The target is tubulin-specific chaperone A from Crustacea.

Target sequence: MADPRLKQIRIKTGVVNRIAKEKQSYEKETETEKNRLLKFKENGGDSHVLKKQEEVIQESAMMITDCQKRLTAAYADLKAILENEKDLSETEEFQNASKALELALPHF

Starting binder sequence: SEAEDRYRILRRQFVRNVKYIRDNFEELDEDEIKEIFREFIRSFREGGSELTEDLRELLRRFIREFREILREKQ

Every structure here is computed, and each effect comes from comparing the interface scores a structure prediction model gives to the two designs, so nothing has been measured.

Is R12Q/D29S, a double change to the starting binder, an upgrade over the parent for binding?

Result: No, it's predicted to be a sideways move, and the starting binder stays the parent. Arg12, on helix 1, forms salt bridges with target Glu29 and Glu59 and lies against Met63. Gln12 keeps the Met63 contact and hydrogen-bonds to target Tyr26, but has no charge to pair with the glutamates. Asp29, in the loop before helix 2, gives up a salt bridge with target Arg10 when it becomes serine. Elsewhere, binder Arg16 picks up a salt bridge with Glu29, which may help offset the losses. Because the two changes come together, neither can be judged alone.

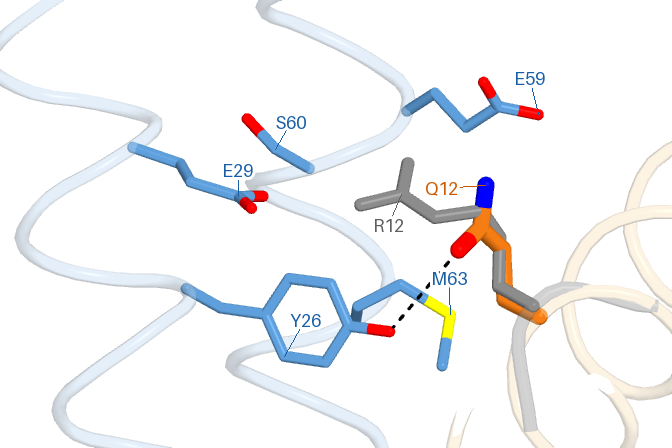
Close-up of R12Q, with the old side chain in gray, the new one in orange and target residues Tyr26, Glu29, Glu59, Ser60 and Met63 in blue. Here and below, any dashes link polar atoms that lie close in one sampled model; some don't hold up in repeat predictions, and the text doesn't count them.

Characterise the effect of E35Q, on helix 2, on binding to the target.

Result: Favourable: binding is predicted to improve, and E35Q becomes the new parent. In the old parent, Glu35 rests against target Ile11 and forms a salt bridge with target Lys12. Gln35 loses that salt bridge but touches both Ile11 and Val15. Nearby, binder Glu39 also reaches Val15, while its salt bridge with target Arg70 disappears. A likely reason for the gain is that an uncharged side chain sits more easily beside the greasy Ile11 and Val15 than a charged one does, and that this outweighs the lost salt bridges.

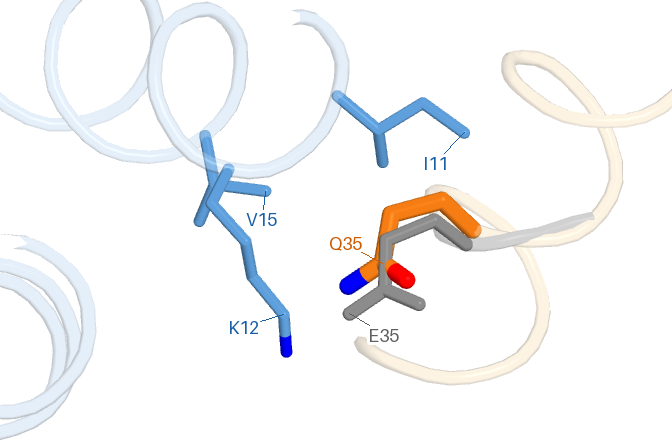
Close-up of E35Q beside target residues Ile11, Lys12 and Val15.

Determine whether the R71K variant retains, exceeds, or falls short of the binding of the parent.

Result: It is predicted to retain it, so the parent is unchanged. Residue 71 is on helix 3, near the end of the binder chain. Neither the arginine nor the lysine that replaces it makes a lasting contact with the target, and no other contact changes. The swap also keeps the positive charge. A conservative change at a position away from the interface would be expected to matter little, and that is what the model shows.

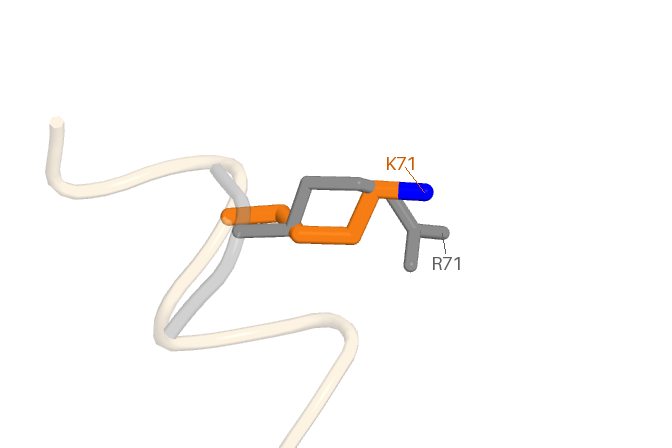
Close-up of R71K on helix 3, where no target residue is close enough to be drawn.

Does the D5Q variant lose affinity for the target?

Result: Yes, affinity is predicted to be lost, and the parent stays in place. Asp5 sits near the start of helix 1, against target Met62. Gln5 is longer and uncharged, yet it touches the same methionine. The one recorded difference is next door in the helix, where binder Ile9 no longer touches target Asp66. That lost contact may be part of the cost, but the contacts at position 5 itself look the same before and after, so they don't explain the drop.

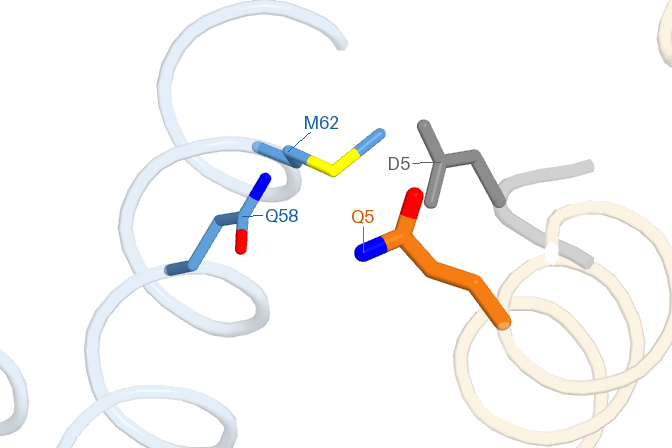
Close-up of D5Q beside target residues Gln58 and Met62.

Claim: the Q35K variant and the parent bind the target about equally. True or false?

Result: False; the variant is predicted to bind much worse, and the parent keeps Gln35. In the parent, Gln35 lies on helix 2 against target Ile11 and Val15. With lysine there, the model no longer settles on a dependable placement for the binder, so there are no new contacts to read. Charge offers a plausible reason: Lys35 would bring a positive group close to target Lys12, which is also positive. Glutamate and glutamine, the other two residues seen at this position, avoid that clash of like charges.

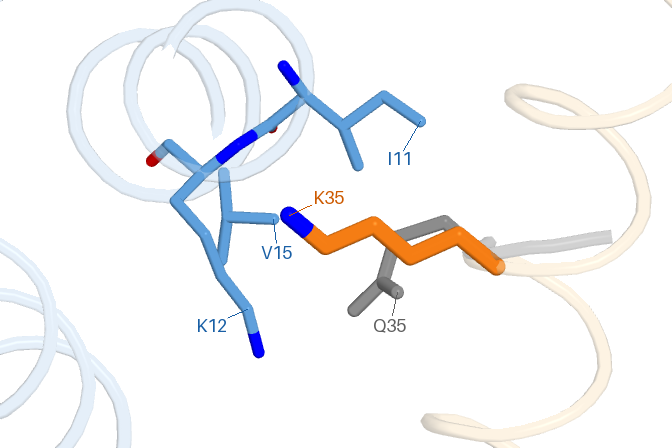
Close-up of Q35K, laid onto the earlier design's pose, with target residues Ile11, Lys12 and Val15.

Is E32L, on helix 2, likely to strengthen binding?

Result: No, it probably weakens it, and by a large margin in the model; the parent keeps Glu32. In the parent, Glu32 makes only light contact with target Arg10 and Ile11. Leu32 settles more firmly against Ile11 but no longer touches Arg10. So the greasy contact grows while the contact with the charged neighbour vanishes. One inference is that a side chain at position 32 needs to keep some hold on Arg10, and that a better fit to Ile11 doesn't make up for losing it.

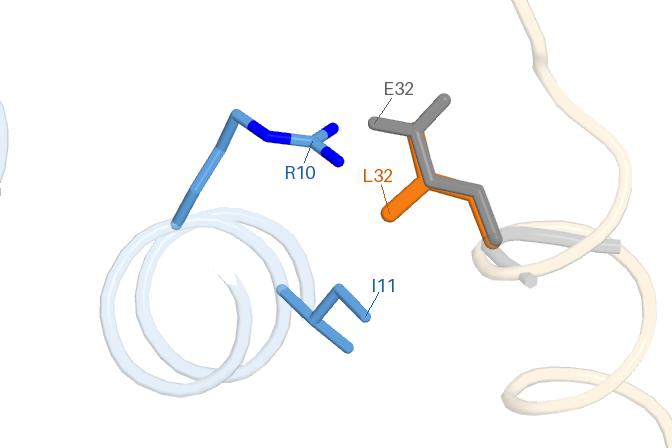
Close-up of E32L beside target residues Arg10 and Ile11.

Is D5N an upgrade over the parent for binding?

Result: No, it's a sideways move by prediction, and Asp5 remains in the parent. Asparagine is almost the same size and shape as aspartate but carries no charge. Both rest against target Met62, and no other contact changes. Since the charge goes at no visible cost, the negative charge of Asp5 is probably not important here. That also means lost charge alone is a poor explanation for the weaker D5Q; the extra length of glutamine is another possibility, though the contacts don't prove it.

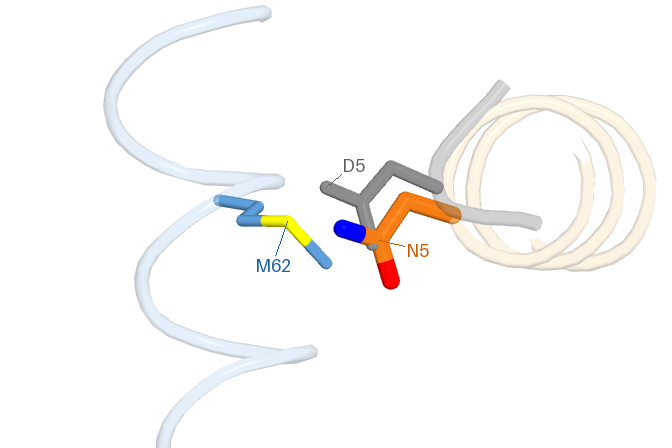
Close-up of D5N beside target residue Met62.

Characterise the effect of E46Q on binding to the target.

Result: Neutral: binding is predicted to be unaltered, and the parent carries on as it was. Residue 46 is towards the far end of helix 2. Neither glutamate nor glutamine holds a stable contact with the target there, and the rest of the interface keeps its contacts. Glutamine is about the same size as glutamate and still polar, so only the charge is removed. With no partner on the target for that charge, its loss would be expected to cost little.

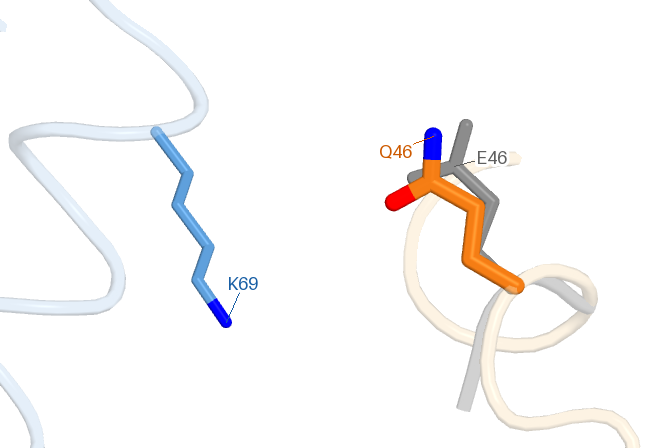
Close-up of E46Q, with target residue Lys69 nearby.

Determine whether the I36A variant retains, exceeds, or falls short of the binding of the parent.

Result: It is predicted to fall far short of it, so Ile36 stays in the parent. Ile36, on helix 2, lies against target Arg18. Alanine is much smaller and only grazes that arginine. The damage spreads along the helix: binder Glu39, which forms a salt bridge with the same Arg18 in the parent, loses it. The likely reason is size. Alanine appears too short to cover Arg18, and without that cover the neighbouring salt bridge doesn't hold in the model either.

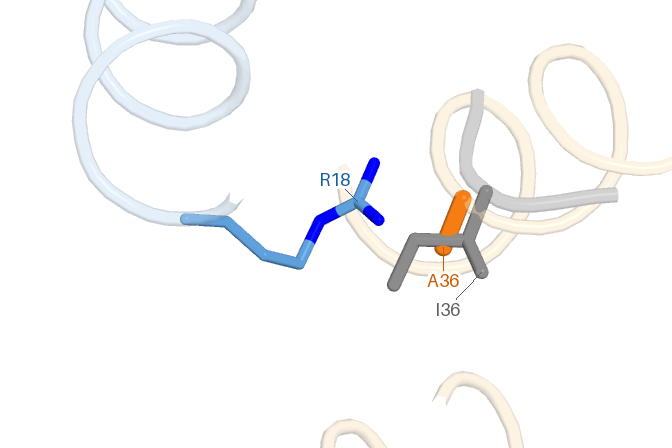
Close-up of I36A beside target residue Arg18.

Does the R12Q/Q13D variant, a double change on helix 1, lose affinity for the target?

Result: Yes, affinity is predicted to be lost, and neither change is carried forward. Arg12 has salt bridges with target Glu29 and Glu59; Gln12 replaces them with one hydrogen bond to Glu59, still resting against Glu59 and Met63. Gln13 hydrogen-bonds to target Asp66, whereas Asp13 has no such bond and only skims Met63 and Arg70. A negative side chain facing the negative Asp66 would be expected to fit poorly. Still, both positions lose something, and this variant can't show how the cost divides between them.

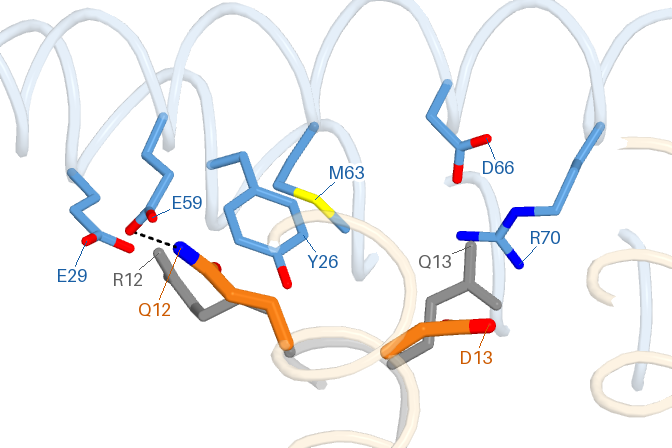
Close-up of R12Q/Q13D beside target residues Tyr26, Glu29, Glu59, Met63, Asp66 and Arg70.

Claim: the E32D variant and the parent bind the target about equally. True or false?

Result: True, about equally, according to the model; the parent keeps Glu32. Aspartate is one carbon shorter than glutamate but has the same negative charge. In this parent, Glu32 touches target Arg10 and Ile11 only lightly, while Asp32 forms a clear salt bridge with Arg10. That extra pairing brings no predicted gain. What the two residues share is some contact with Arg10, the very thing missing from the much weaker E32L, so this result fits the same inference.

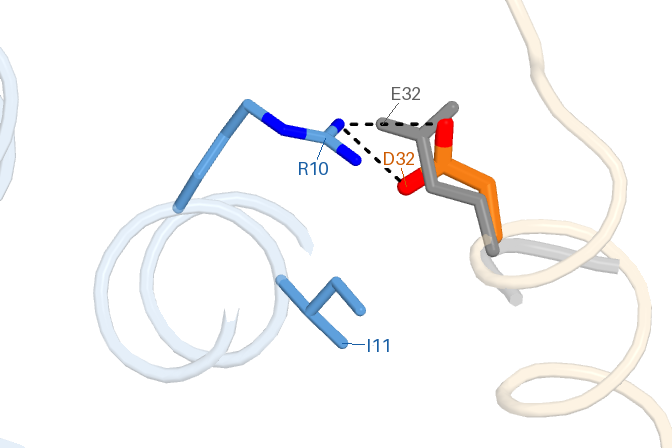
Close-up of E32D beside target residues Arg10 and Ile11.

Is E46I likely to strengthen binding?

Result: No, it probably weakens it, and Glu46 stays in the parent. As with glutamate and glutamine, isoleucine at this position on helix 2 finds no lasting contact on the target, and no other contact is seen to change. The contacts therefore don't explain the predicted loss. The chemical difference is clear, though: glutamine keeps the position polar, while isoleucine makes it greasy. A greasy side chain with no partner on the target has little to offer the interface, which may be part of the story.

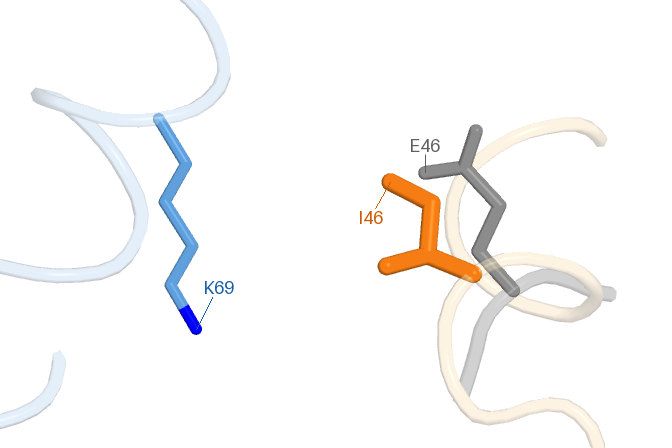
Close-up of E46I, with target residue Lys69 nearby.

Is E39D, on helix 2, an upgrade over the parent for binding?

Result: No, it's predicted to be a sideways move, and the parent keeps Glu39. Glu39 touches target Val15 and forms a salt bridge with target Arg18. The shorter Asp39 keeps the salt bridge but lets go of Val15, and binder Gln35 loses its own contact with Val15 too. On helix 1, binder Gln13 gains a contact with target Arg70. The steady result suggests that the negative charge facing Arg18 counts for more here than the contact with Val15.

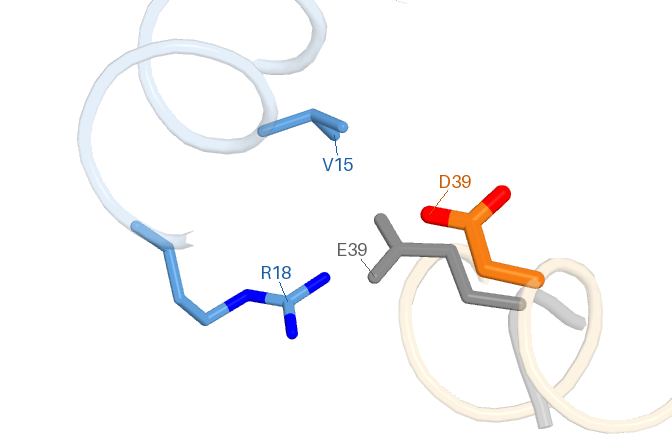
Close-up of E39D beside target residues Val15 and Arg18.

Characterise the effect of E39Q on binding to the target.

Result: Unfavourable: binding is predicted to suffer badly, and Glu39 is retained. Glutamine matches glutamate in length but has no charge. The salt bridge with target Arg18 is gone, and only a faint contact with Val15 remains. Binder Asn17, on helix 1, gains a hydrogen bond to Arg18, but that doesn't rescue the variant. Set beside E39D, which keeps the charge and holds level, this points to the negative charge as the feature that matters at position 39.

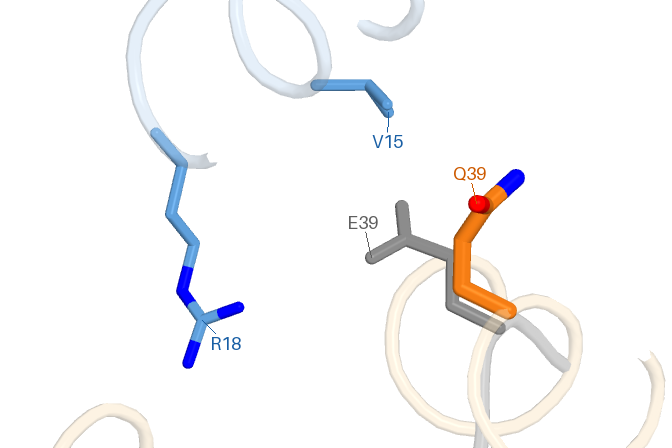
Close-up of E39Q beside target residues Val15 and Arg18.

Determine whether the R16F/R64E variant retains, exceeds, or falls short of the binding of the parent.

Result: It is predicted to exceed it, and both changes enter the new parent. Arg16, on helix 1, touches target Glu22 and Tyr26 and has a salt bridge with Glu22. Phe16 keeps only the contact with Glu22. Residue 64, on helix 3, has no stable target contact as arginine or as glutamate. Around them, binder Arg8 reaches Met62, the backbone of Arg12 hydrogen-bonds to Tyr26, and Gln13 touches Arg70, while Ile9 loses Met62. These rearrangements may help, but the pair alone doesn't show which change matters.

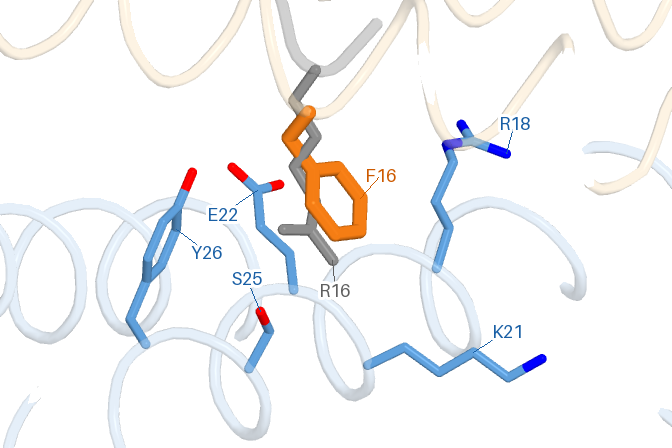
Close-up of R16F beside target residues Arg18, Lys21, Glu22, Ser25 and Tyr26.

Does the F16R variant, which restores arginine at position 16 but keeps Glu64, lose affinity for the target?

Result: Yes, affinity is predicted to be lost, so Phe16 stays. Arg16 regains the salt bridge with target Glu22 and the contact with Tyr26, and adds a hydrogen bond to Ser25. Even so, the variant does worse. The contacts gained around Phe16, from Arg8, Arg12 and Gln13, disappear, and Ile9 returns to Met62. This isolates position 16: with Glu64 present, phenylalanine is favoured over arginine. One inference is that the aromatic ring suits the surrounding arrangement better. The separate effect of R64E remains unknown.

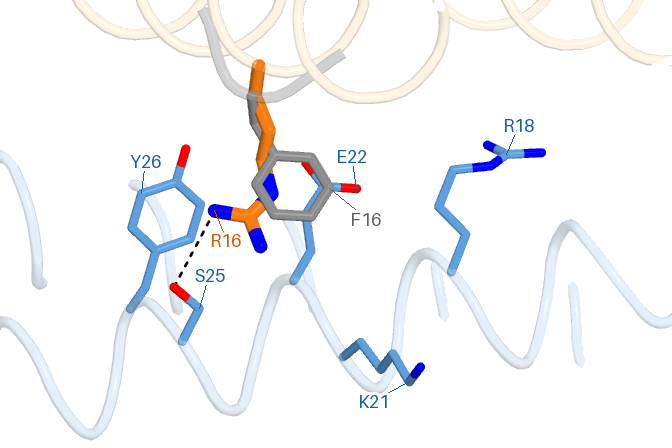
Close-up of F16R beside target residues Arg18, Lys21, Glu22, Ser25 and Tyr26.

Claim: the E32M variant and the parent bind the target about equally. True or false?

Result: True, about equally, as far as the model can tell, and Glu32 stays. In the current parent, Glu32 has a salt bridge with target Arg10 and rests against Ile11. Met32 has no charge, so the salt bridge goes, and the Ile11 contact goes with it, but the long methionine side chain lies against Arg10 instead. Charge at position 32 therefore seems dispensable. Glutamate, aspartate and methionine all keep some contact with Arg10; leucine, the one that fares badly, does not.

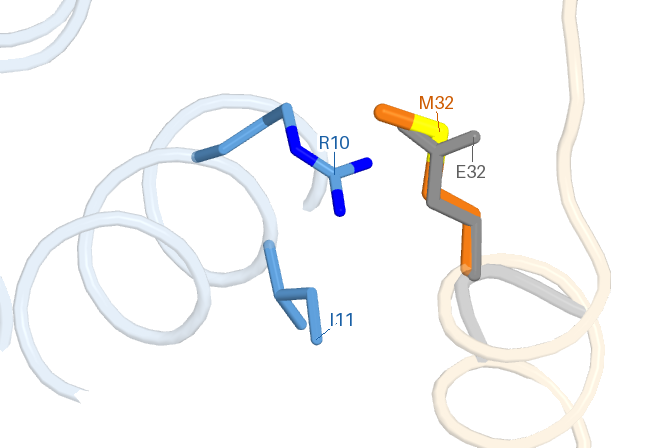
Close-up of E32M beside target residues Arg10 and Ile11.

Is R8Y, near the start of helix 1, likely to strengthen binding?

Result: No, it's probably neutral, and the parent keeps Arg8. Arg8 lies against target Glu59 and Met62. Tyr8 holds both contacts and adds Met63, as a large aromatic side chain plausibly can. The cost appears one turn along the helix, where binder Arg12 loses both its salt bridge with Glu59 and its contact with that residue. Gains and losses seem roughly to cancel in the prediction.

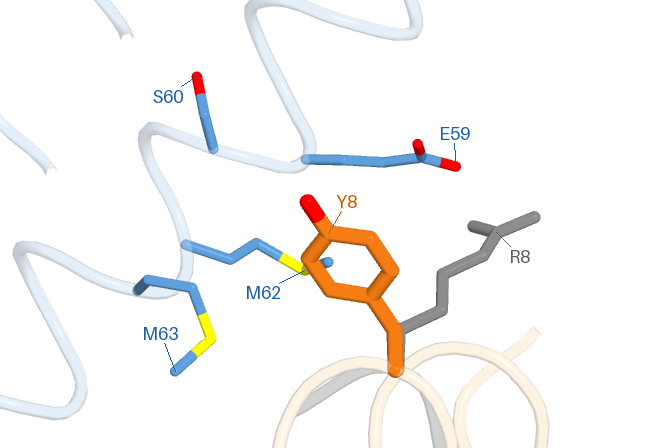
Close-up of R8Y beside target residues Glu59, Ser60, Met62 and Met63.

The best design overall is therefore the starting binder with E35Q, R16F and R64E, and it is predicted to bind far better than the start.

Final binder sequence: SEAEDRYRILRRQFVFNVKYIRDNFEELDEDEIKQIFREFIRSFREGGSELTEDLRELLRRFIEEFREILREKQ

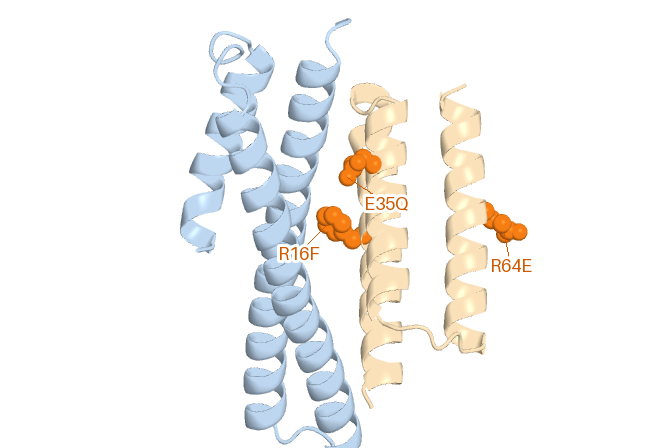
The whole final complex, with the target in pale blue, the binder in pale orange and the side chains that differ from the start shown as orange spheres.

What the predictions favor for this target is a binder whose helix 2 matches the target's basic stretch. Position 39 needs a negative charge facing Arg18, and either acid will do. Position 36 needs a side chain bulky enough to cover Arg18; alanine is too small. Position 35 does best with neutral, polar glutamine against Ile11 and Val15, and lysine should be avoided. Position 32 tolerates glutamate, aspartate or methionine, all of which touch Arg10, but not leucine.

On helix 1, phenylalanine is favoured over arginine at position 16, at least alongside Glu64. Position 8 accepts arginine or tyrosine, and position 5 accepts aspartate or asparagine but not glutamine. Arg12 and Gln13 meet an acidic part of the target, and changing both together is costly, though their separate shares are unknown. Away from the contacts, position 71 tolerates lysine for arginine, and position 46 is better left polar than made greasy.